# Fitting a minibinder to a bacterial winged-helix regulator

How can one small protein cover greasy side chains while also satisfying the charges beside them? The site on this bacterial winged helix-turn-helix transcriptional regulator poses that problem: its largely helical surface mixes leucines, alanines and a tryptophan with aspartates, arginines and lysines.

Target sequence: MHALDALGNPVRRKILLALRAGPLPLHDIASRFPVSRPAVSRHVRLLEEAGLVEAEQRGRESVYSVRLKGFSSVREFIDTFWDTALDRLAELAKHDVETKL

Starting binder, 85 residues: MTILELLRLYKRAQRANNKAFDALADGLDRETKERLVSDADDAERRLIRAWEKVKNTSYGKDFAEPVRELHARNLFAKANLARSR

The predicted pose of the binder on its target:
């Protein structure tokens, strides 16, 4: 699953926000949402498949954290939109400066 | 403040944030991460000071969302550095 597809769901976005302060085990993640624990587990697996979270085994449970490298493609996509729009704006202004006297 | 000056500051701040993000994501040494996050913060401060002068103009408004998003990226980088050892 592409990172942008995984981010298209509001529950998955909220899970990522909960993890921004540090790693959490699944039960702590699930306790923060009014959805069933199996539903939270499915969302976390989709985030892991998209490369946005990673799991570390601690004893008999997994602890999940944000995987920073997984966000590179999201950042690049957003940068493309801004760079295209701002480069076009700059070309128009550069043309005006070169033709004005 | 011209639009070309503002774009130059934006691109510099964007590049500085990307370098800080890559250092954090790649787990580089703490001193390198600290330097690059500080560079990104400095570049953003310069950009915001310049943008504030023109934010109500037509072209200044076009920078509002990119600048806001870059600010959020730098807040995230600083928070990540603070948790990193």
């Amino acid at each position: 699953m592409h990172a942008l597809d995984a981010l298209g769901n509001p529950v998955r976005r909220k899970i990522l926000l909960a993890l921004r302060a540090g790693p959490l085990p699944l039960h702590d993640i699930a306790s923060r949402f009014p959805v069933s624990r199996p539903a939270v587990s499915r969302h976390v697996r989709l985030l892991e498949e998209a490369g946005l979270v990673e799991a570390e085994q601690r004893g008999r449970e997994s602890v999940y954290s944000v995987r920073l490298k997984g966000f590179s493609s999201v950042r690049e996509f957003i940068d493309t939109f801004w760079d295209t729009a701002l480069d076009r704006l700059a070309e128009l202004a550069k043309h005006d400066v070169e033709t004005k006297l | 403040m011209t639009i070309l000056e503002l774009l130059r500051l934006y691109k510099r701040a964007q590049r500085a944030n990307n370098k800080a993000f890559d250092a954090l994501a790649d787990g580089l040494d703490r001193e390198t991460k600290e330097r690059l996050v500080s560079d990104a913060d400095d570049a953003e401060r310069r950009l915001i000071r310049a943008w504030e002068k023109v934010k109500n103009t037509s072209y200044g408004k076009d920078f509002a969302e990119p600048v806001r998003e870059l600010h959020a990226r730098n807040l995230f980088a600083k928070a990540n550095l603070a948790r990193s050892r």

Nothing here is measured in a lab; structures and outcomes alike are computed predictions. Each variant is built from the best design so far, called the reference, and compared with it. Residues belong to the binder unless marked as the target's.

## 1. Before N17W/L24Y/P66L goes on the order sheet, is it predicted to hurt binding?

Yes, predicted binding suffers badly, and no reliable complex emerges. In the reference, N17 hydrogen-bonds to target R75 and L24 grazes target L68, both from helix 1, while P66 in helix 3 rests against target W82 and L86. All three swaps add bulk, so crowding is plausible, but none can be singled out.

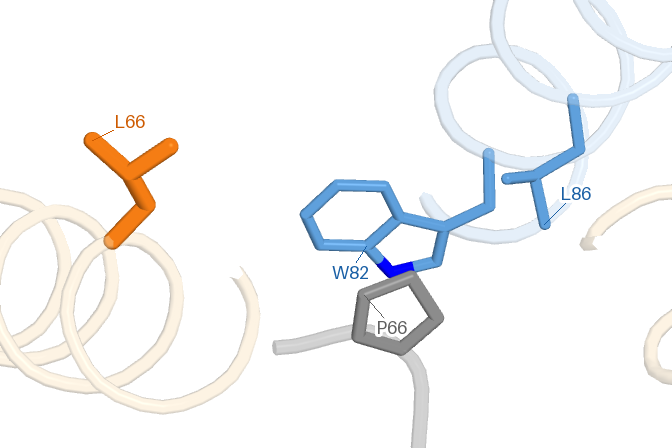
P66L near target W82 and L86, laid onto the earlier pose, with the old side chain gray, the new one orange and target residues blue. Each close-up shows one of several predicted models, with close polar atoms joined by dashes; the text goes by what most predictions agree on, which may be fewer bonds.

## 2. Does the N80E variant lose predicted affinity?

No, it gains predicted affinity and becomes the reference. N80, in helix 3, only brushes target L68, and E80 makes no consistent target contact. The contacts here do not explain the gain.

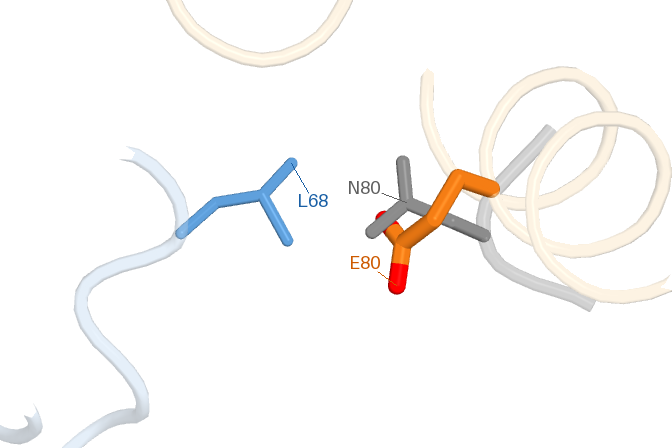
N80E beside target L68.

## 3. Should K11N/F21E/R83K be avoided?

Yes, modelled binding drops sharply, leaving no trustworthy pose. In the reference, K11 forms a salt bridge with target D87, F21 lies against target L68 and R75, and R83 hydrogen-bonds to the backbone of target R20. Removing a charge pair and putting a carboxylate against leucine could each be costly.

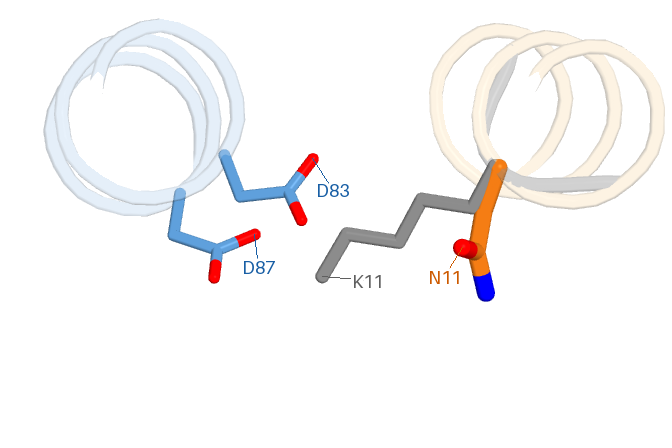
K11N near target D83 and D87, laid onto the earlier pose.

## 4. Would P66R be a gain or a loss for predicted binding?

A large loss, with no dependable placement of the binder. Compact, nonpolar P66 fits against target W82 and L86, where a long, charged arginine probably sits poorly. Leucine here is also part of a losing variant, which suggests that size, or proline's effect on helix shape, matters too.

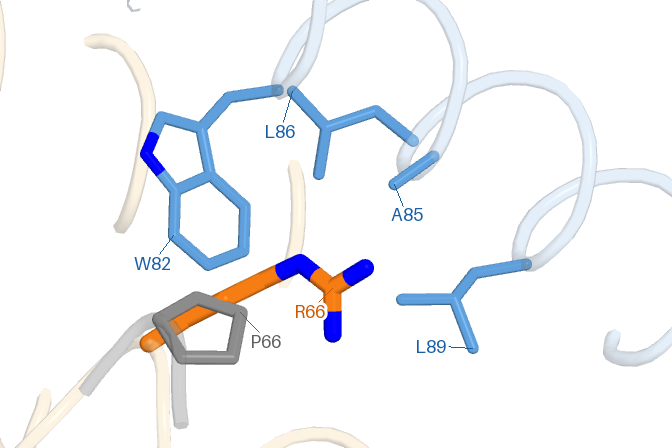
P66R among target W82, A85, L86 and L89.

## 5. Before we order F21E/L24V/F63Y, is it expected to hurt binding?

Yes, predicted binding suffers heavily, and the pose becomes uncertain. The variant takes the F21 ring away from target L68 and R75, shortens the marginal L24, and adds a hydroxyl to F63, which touches target L86. Both variants containing F21E fare badly, making it a suspect, although it is never tested alone.

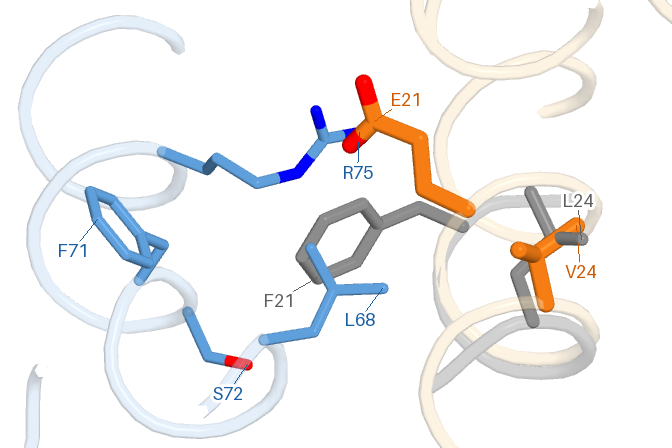
F21E/L24V near target L68, F71, S72 and R75, laid onto the earlier pose.

## 6. Does Q14N/N18E/F76Q lose affinity in the prediction?

Yes, much of the predicted affinity is lost, and no convincing complex forms. In this reference, Q14 hydrogen-bonds to target D79 and D83, N18 bonds to target R75 and D79, and F76 covers target R20 and L68. Shorter reach at 14, an acid beside target D79 and the missing ring at 76 may all contribute.

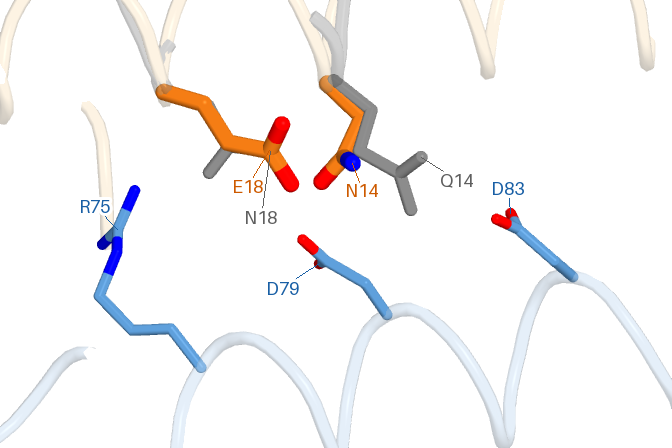
Q14N/N18E near target R75, D79 and D83, laid onto the earlier pose.

## 7. Should N18E/A25E/R73H be avoided?

Yes, computed binding falls steeply, without a reliable pose. Besides changing N18, the variant puts a larger, charged group at A25, which nestles against target L68 and K69. It also removes R73, which pairs with target D79 and bonds to the backbone of target R75 despite their like charges. Histidine is shorter and mostly neutral, so it is probably a poor substitute, but its share of the loss is unknown.

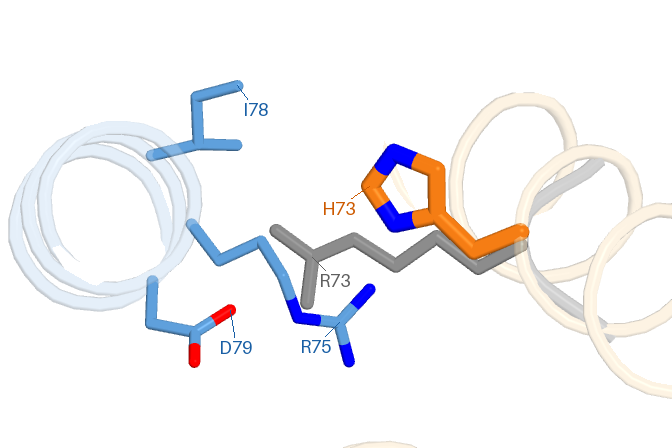
R73H near target R75, I78 and D79, laid onto the earlier pose.

## 8. Would I3V/L4F/S58K be a predicted gain or loss?

A gain, and all three swaps enter the reference. Near the start of helix 1, V3 keeps target A90 and A93 but lets go of target L89, which F63 picks up. F4 touches target A90 and K94, as leucine does.

In a loop, K58 forms a salt bridge with target D96, where serine has no lasting contact. Neighboring Y59 gains a hydrogen bond to that aspartate and packing on target A93. These additions may explain the gain, though no swap is isolated.

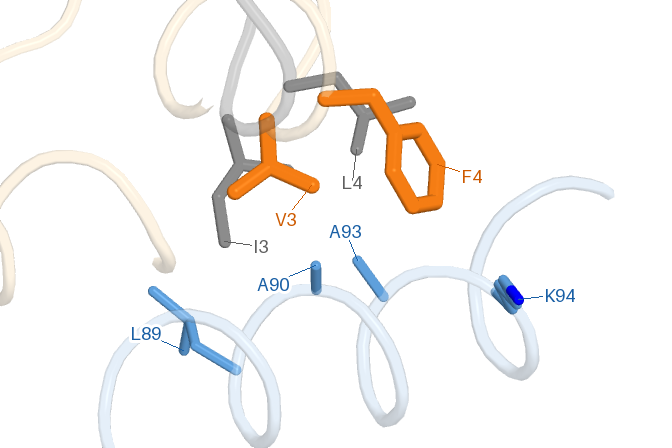
I3V/L4F beside target L89, A90, A93 and K94.

## 9. Before Q14E/D26A/K58Y is ordered, is it predicted to hurt binding?

Yes, modelled binding suffers greatly, and the binder finds no credible pose. The variant removes the charges that pair D26 with target K69 and K58 with target D96. It also places an acid at 14, facing target D79 and D83. Lost attraction and added repulsion are both reasonable explanations.

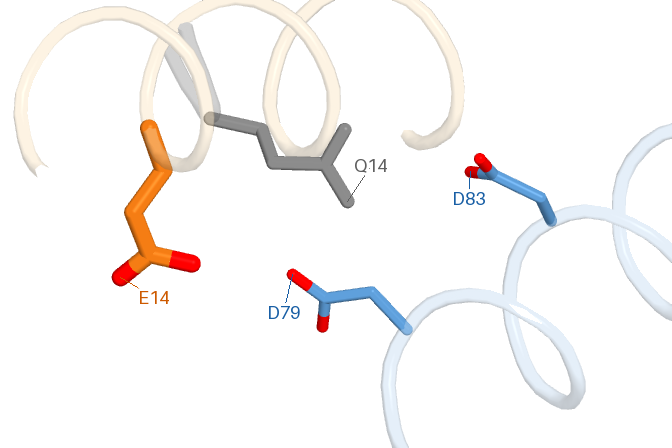
Q14E beside target D79 and D83.

## 10. Does the Q14M/A25G/E65M variant lose computed affinity?

Yes, the computed loss is large, and the complex is too uncertain to read. Methionine cannot reproduce the hydrogen bond from Q14 to target D83. Glycine removes the A25 methyl from target L68 and K69 and may loosen helix 1. E65, which leans on target W82, changes too, so the cause remains open.

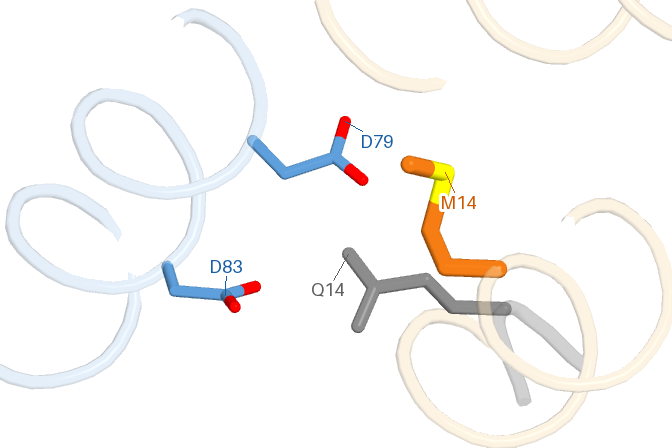
Q14M beside target D79 and D83.

## 11. Should F4Y/E69L/F76Y be avoided?

Yes, predicted binding drops a long way, although a pose survives. Y4 adds a hydrogen bond to the backbone of target A90, L69 packs against target W82 where glutamate only skims it, and the binder's N-terminus gains contact with target L101.

However, Y76 keeps target L68 but loses target R20, and both N17 and R73 lose hydrogen bonds to target R75. These losses may outweigh the additions.

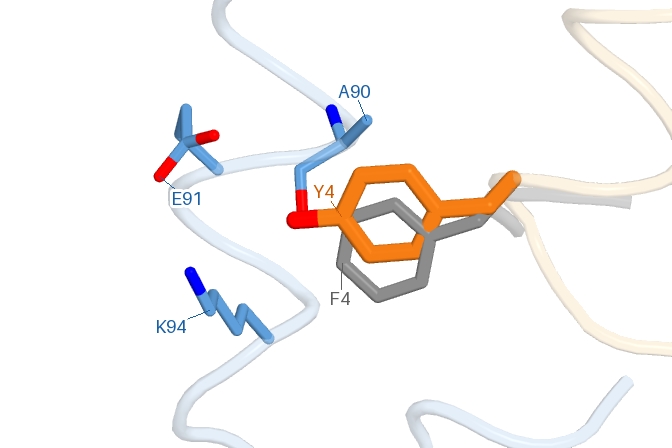
F4Y beside target A90, E91 and K94.

## 12. Would N18Y be a gain or a loss for modelled binding?

A large loss, with no reliable pose. The small amide of N18 can both donate and accept hydrogen bonds, letting it serve target R75 and D79 together. Tyrosine probably cannot fit that arrangement. Glutamate, present in two losing variants, could not donate to the aspartate either.

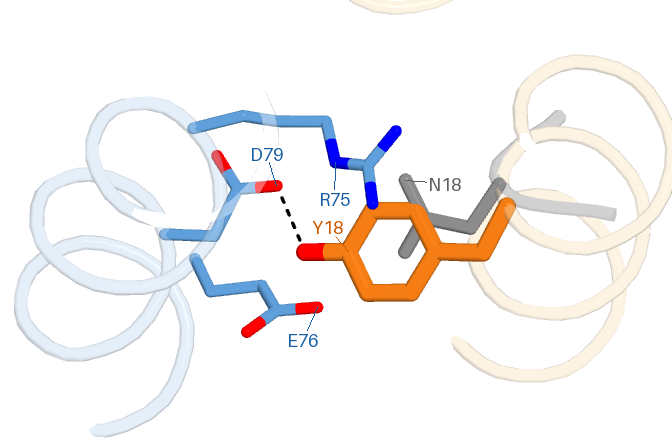
N18Y among target R75, E76 and D79.

## 13. Before F4Y alone goes on the order sheet, is it expected to hurt binding?

No, the prediction is essentially neutral, and the reference stays. Y4 bonds to the backbone of target A90 but gives up packing on target K94, while M1 and V3 form backbone hydrogen bonds with target L101 and T99. The loss in variant 11 therefore points to E69L, F76Y or the combination.

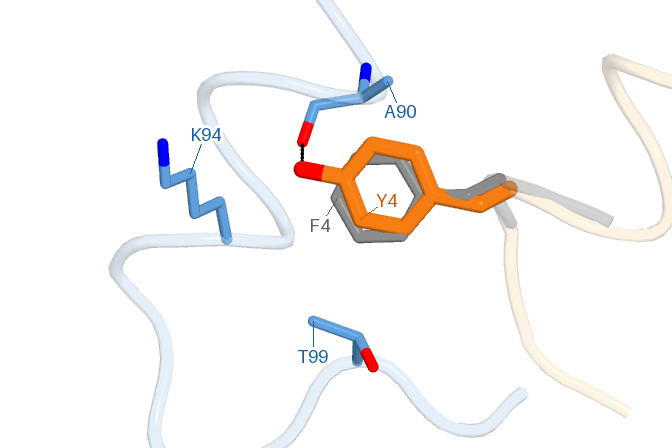
F4Y beside target A90, K94 and T99.

## 14. Does the Y10H variant lose predicted affinity?

No, predicted affinity is about the same, and Y10 is retained. Either ring in helix 1 rests on target L86, which may explain the tolerance. Elsewhere, L7 gains contact with target A90, while K11 loses its salt bridge to target D87 without an evident net cost.

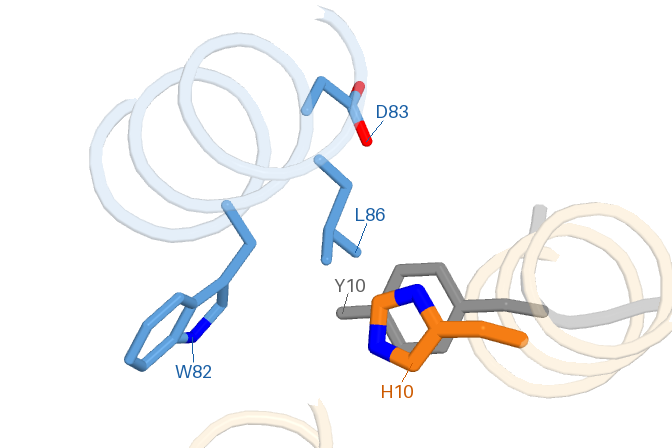
Y10H near target W82, D83 and L86.

## 15. Should F4I be avoided?

Not necessarily; it is neutral in the prediction, so F4 stays. Isoleucine only grazes target A90 and K94, which phenylalanine packs against, but M1, V3 and L6 pick up target L101. Position 4 seems forgiving, perhaps because its neighbors can compensate.

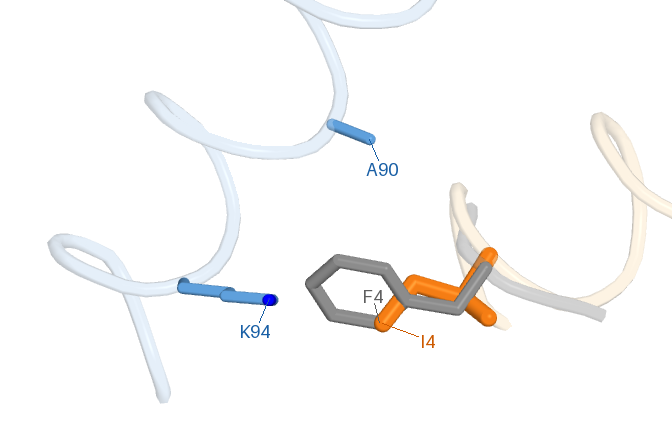
F4I beside target A90 and K94.

## 16. Would Q14R/E44Y/D62H be a predicted gain or loss?

A gain, and the swaps are carried forward. Where Q14 offers a neutral hydrogen bond to target D83, R14 forms salt bridges with target D79 and D83 and bonds to the backbone of the former. Position 44, in helix 2, has no stable target contact before or after, and H62 touches target L89 as aspartate does.

M1 and V3 gain backbone bonds to the target's tail, while V3 leaves target A93 and R73 loses its backbone bond to target R75. Arginine's match to the acidic patch is the likeliest explanation, but it is not tested alone.

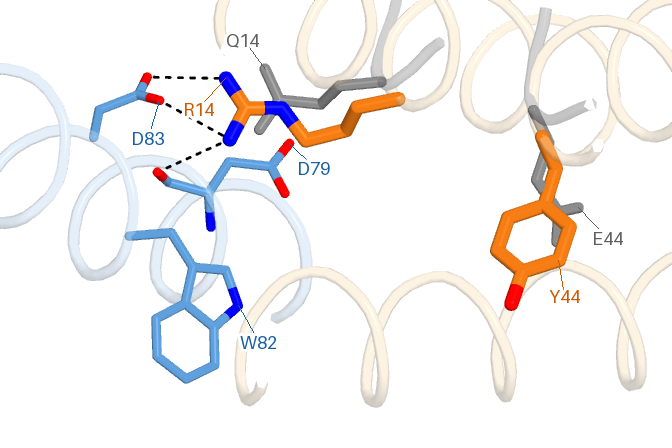
Q14R/E44Y, with target D79, W82 and D83.

## The resulting design

The best design combines I3V/L4F/Q14R/E44Y/S58K/D62H/N80E. It is predicted to bind far better than the start, with a confidently modelled interface.

Final sequence: MTVFELLRLYKRARRANNKAFDALADGLDRETKERLVSDADDAYRRLIRAWEKVKNTKYGKHFAEPVRELHARNLFAKAELARSR

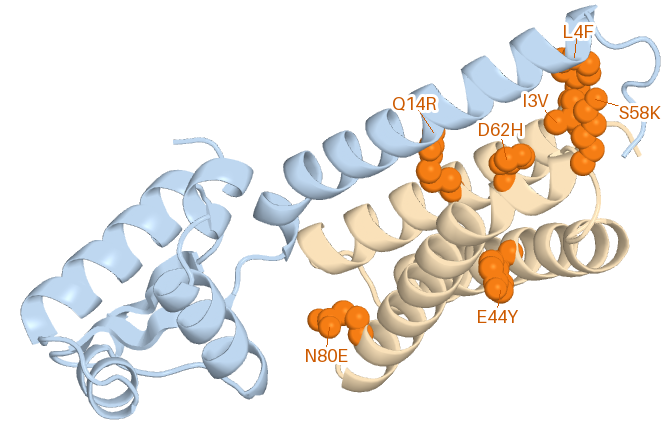
The whole final complex, with the target pale blue, the binder pale orange and side chains that differ from the start as orange spheres.

## What this target wants

The predictions favor a small, neutral amide at binder position 18, between target R75 and D79, and proline at 66, against target W82 and L86. Single swaps support these most directly: avoid tyrosine at 18 and arginine at 66.

With less certainty, they favor opposite charges across the interface: R14 and R73 at the target's D79/D83 patch, K58 at target D96, and D26 at target K69. In the final model, E80 also pairs with target R20. Around target L68, they favor the nonpolar rings of F21 and F76 and a small A25.

Positions 4 and 10 tolerate some variation. Be wary of acids facing the target's aspartates, charges in its greasy patches, and swaps that add contacts while disturbing the hydrogen bonds around target R75.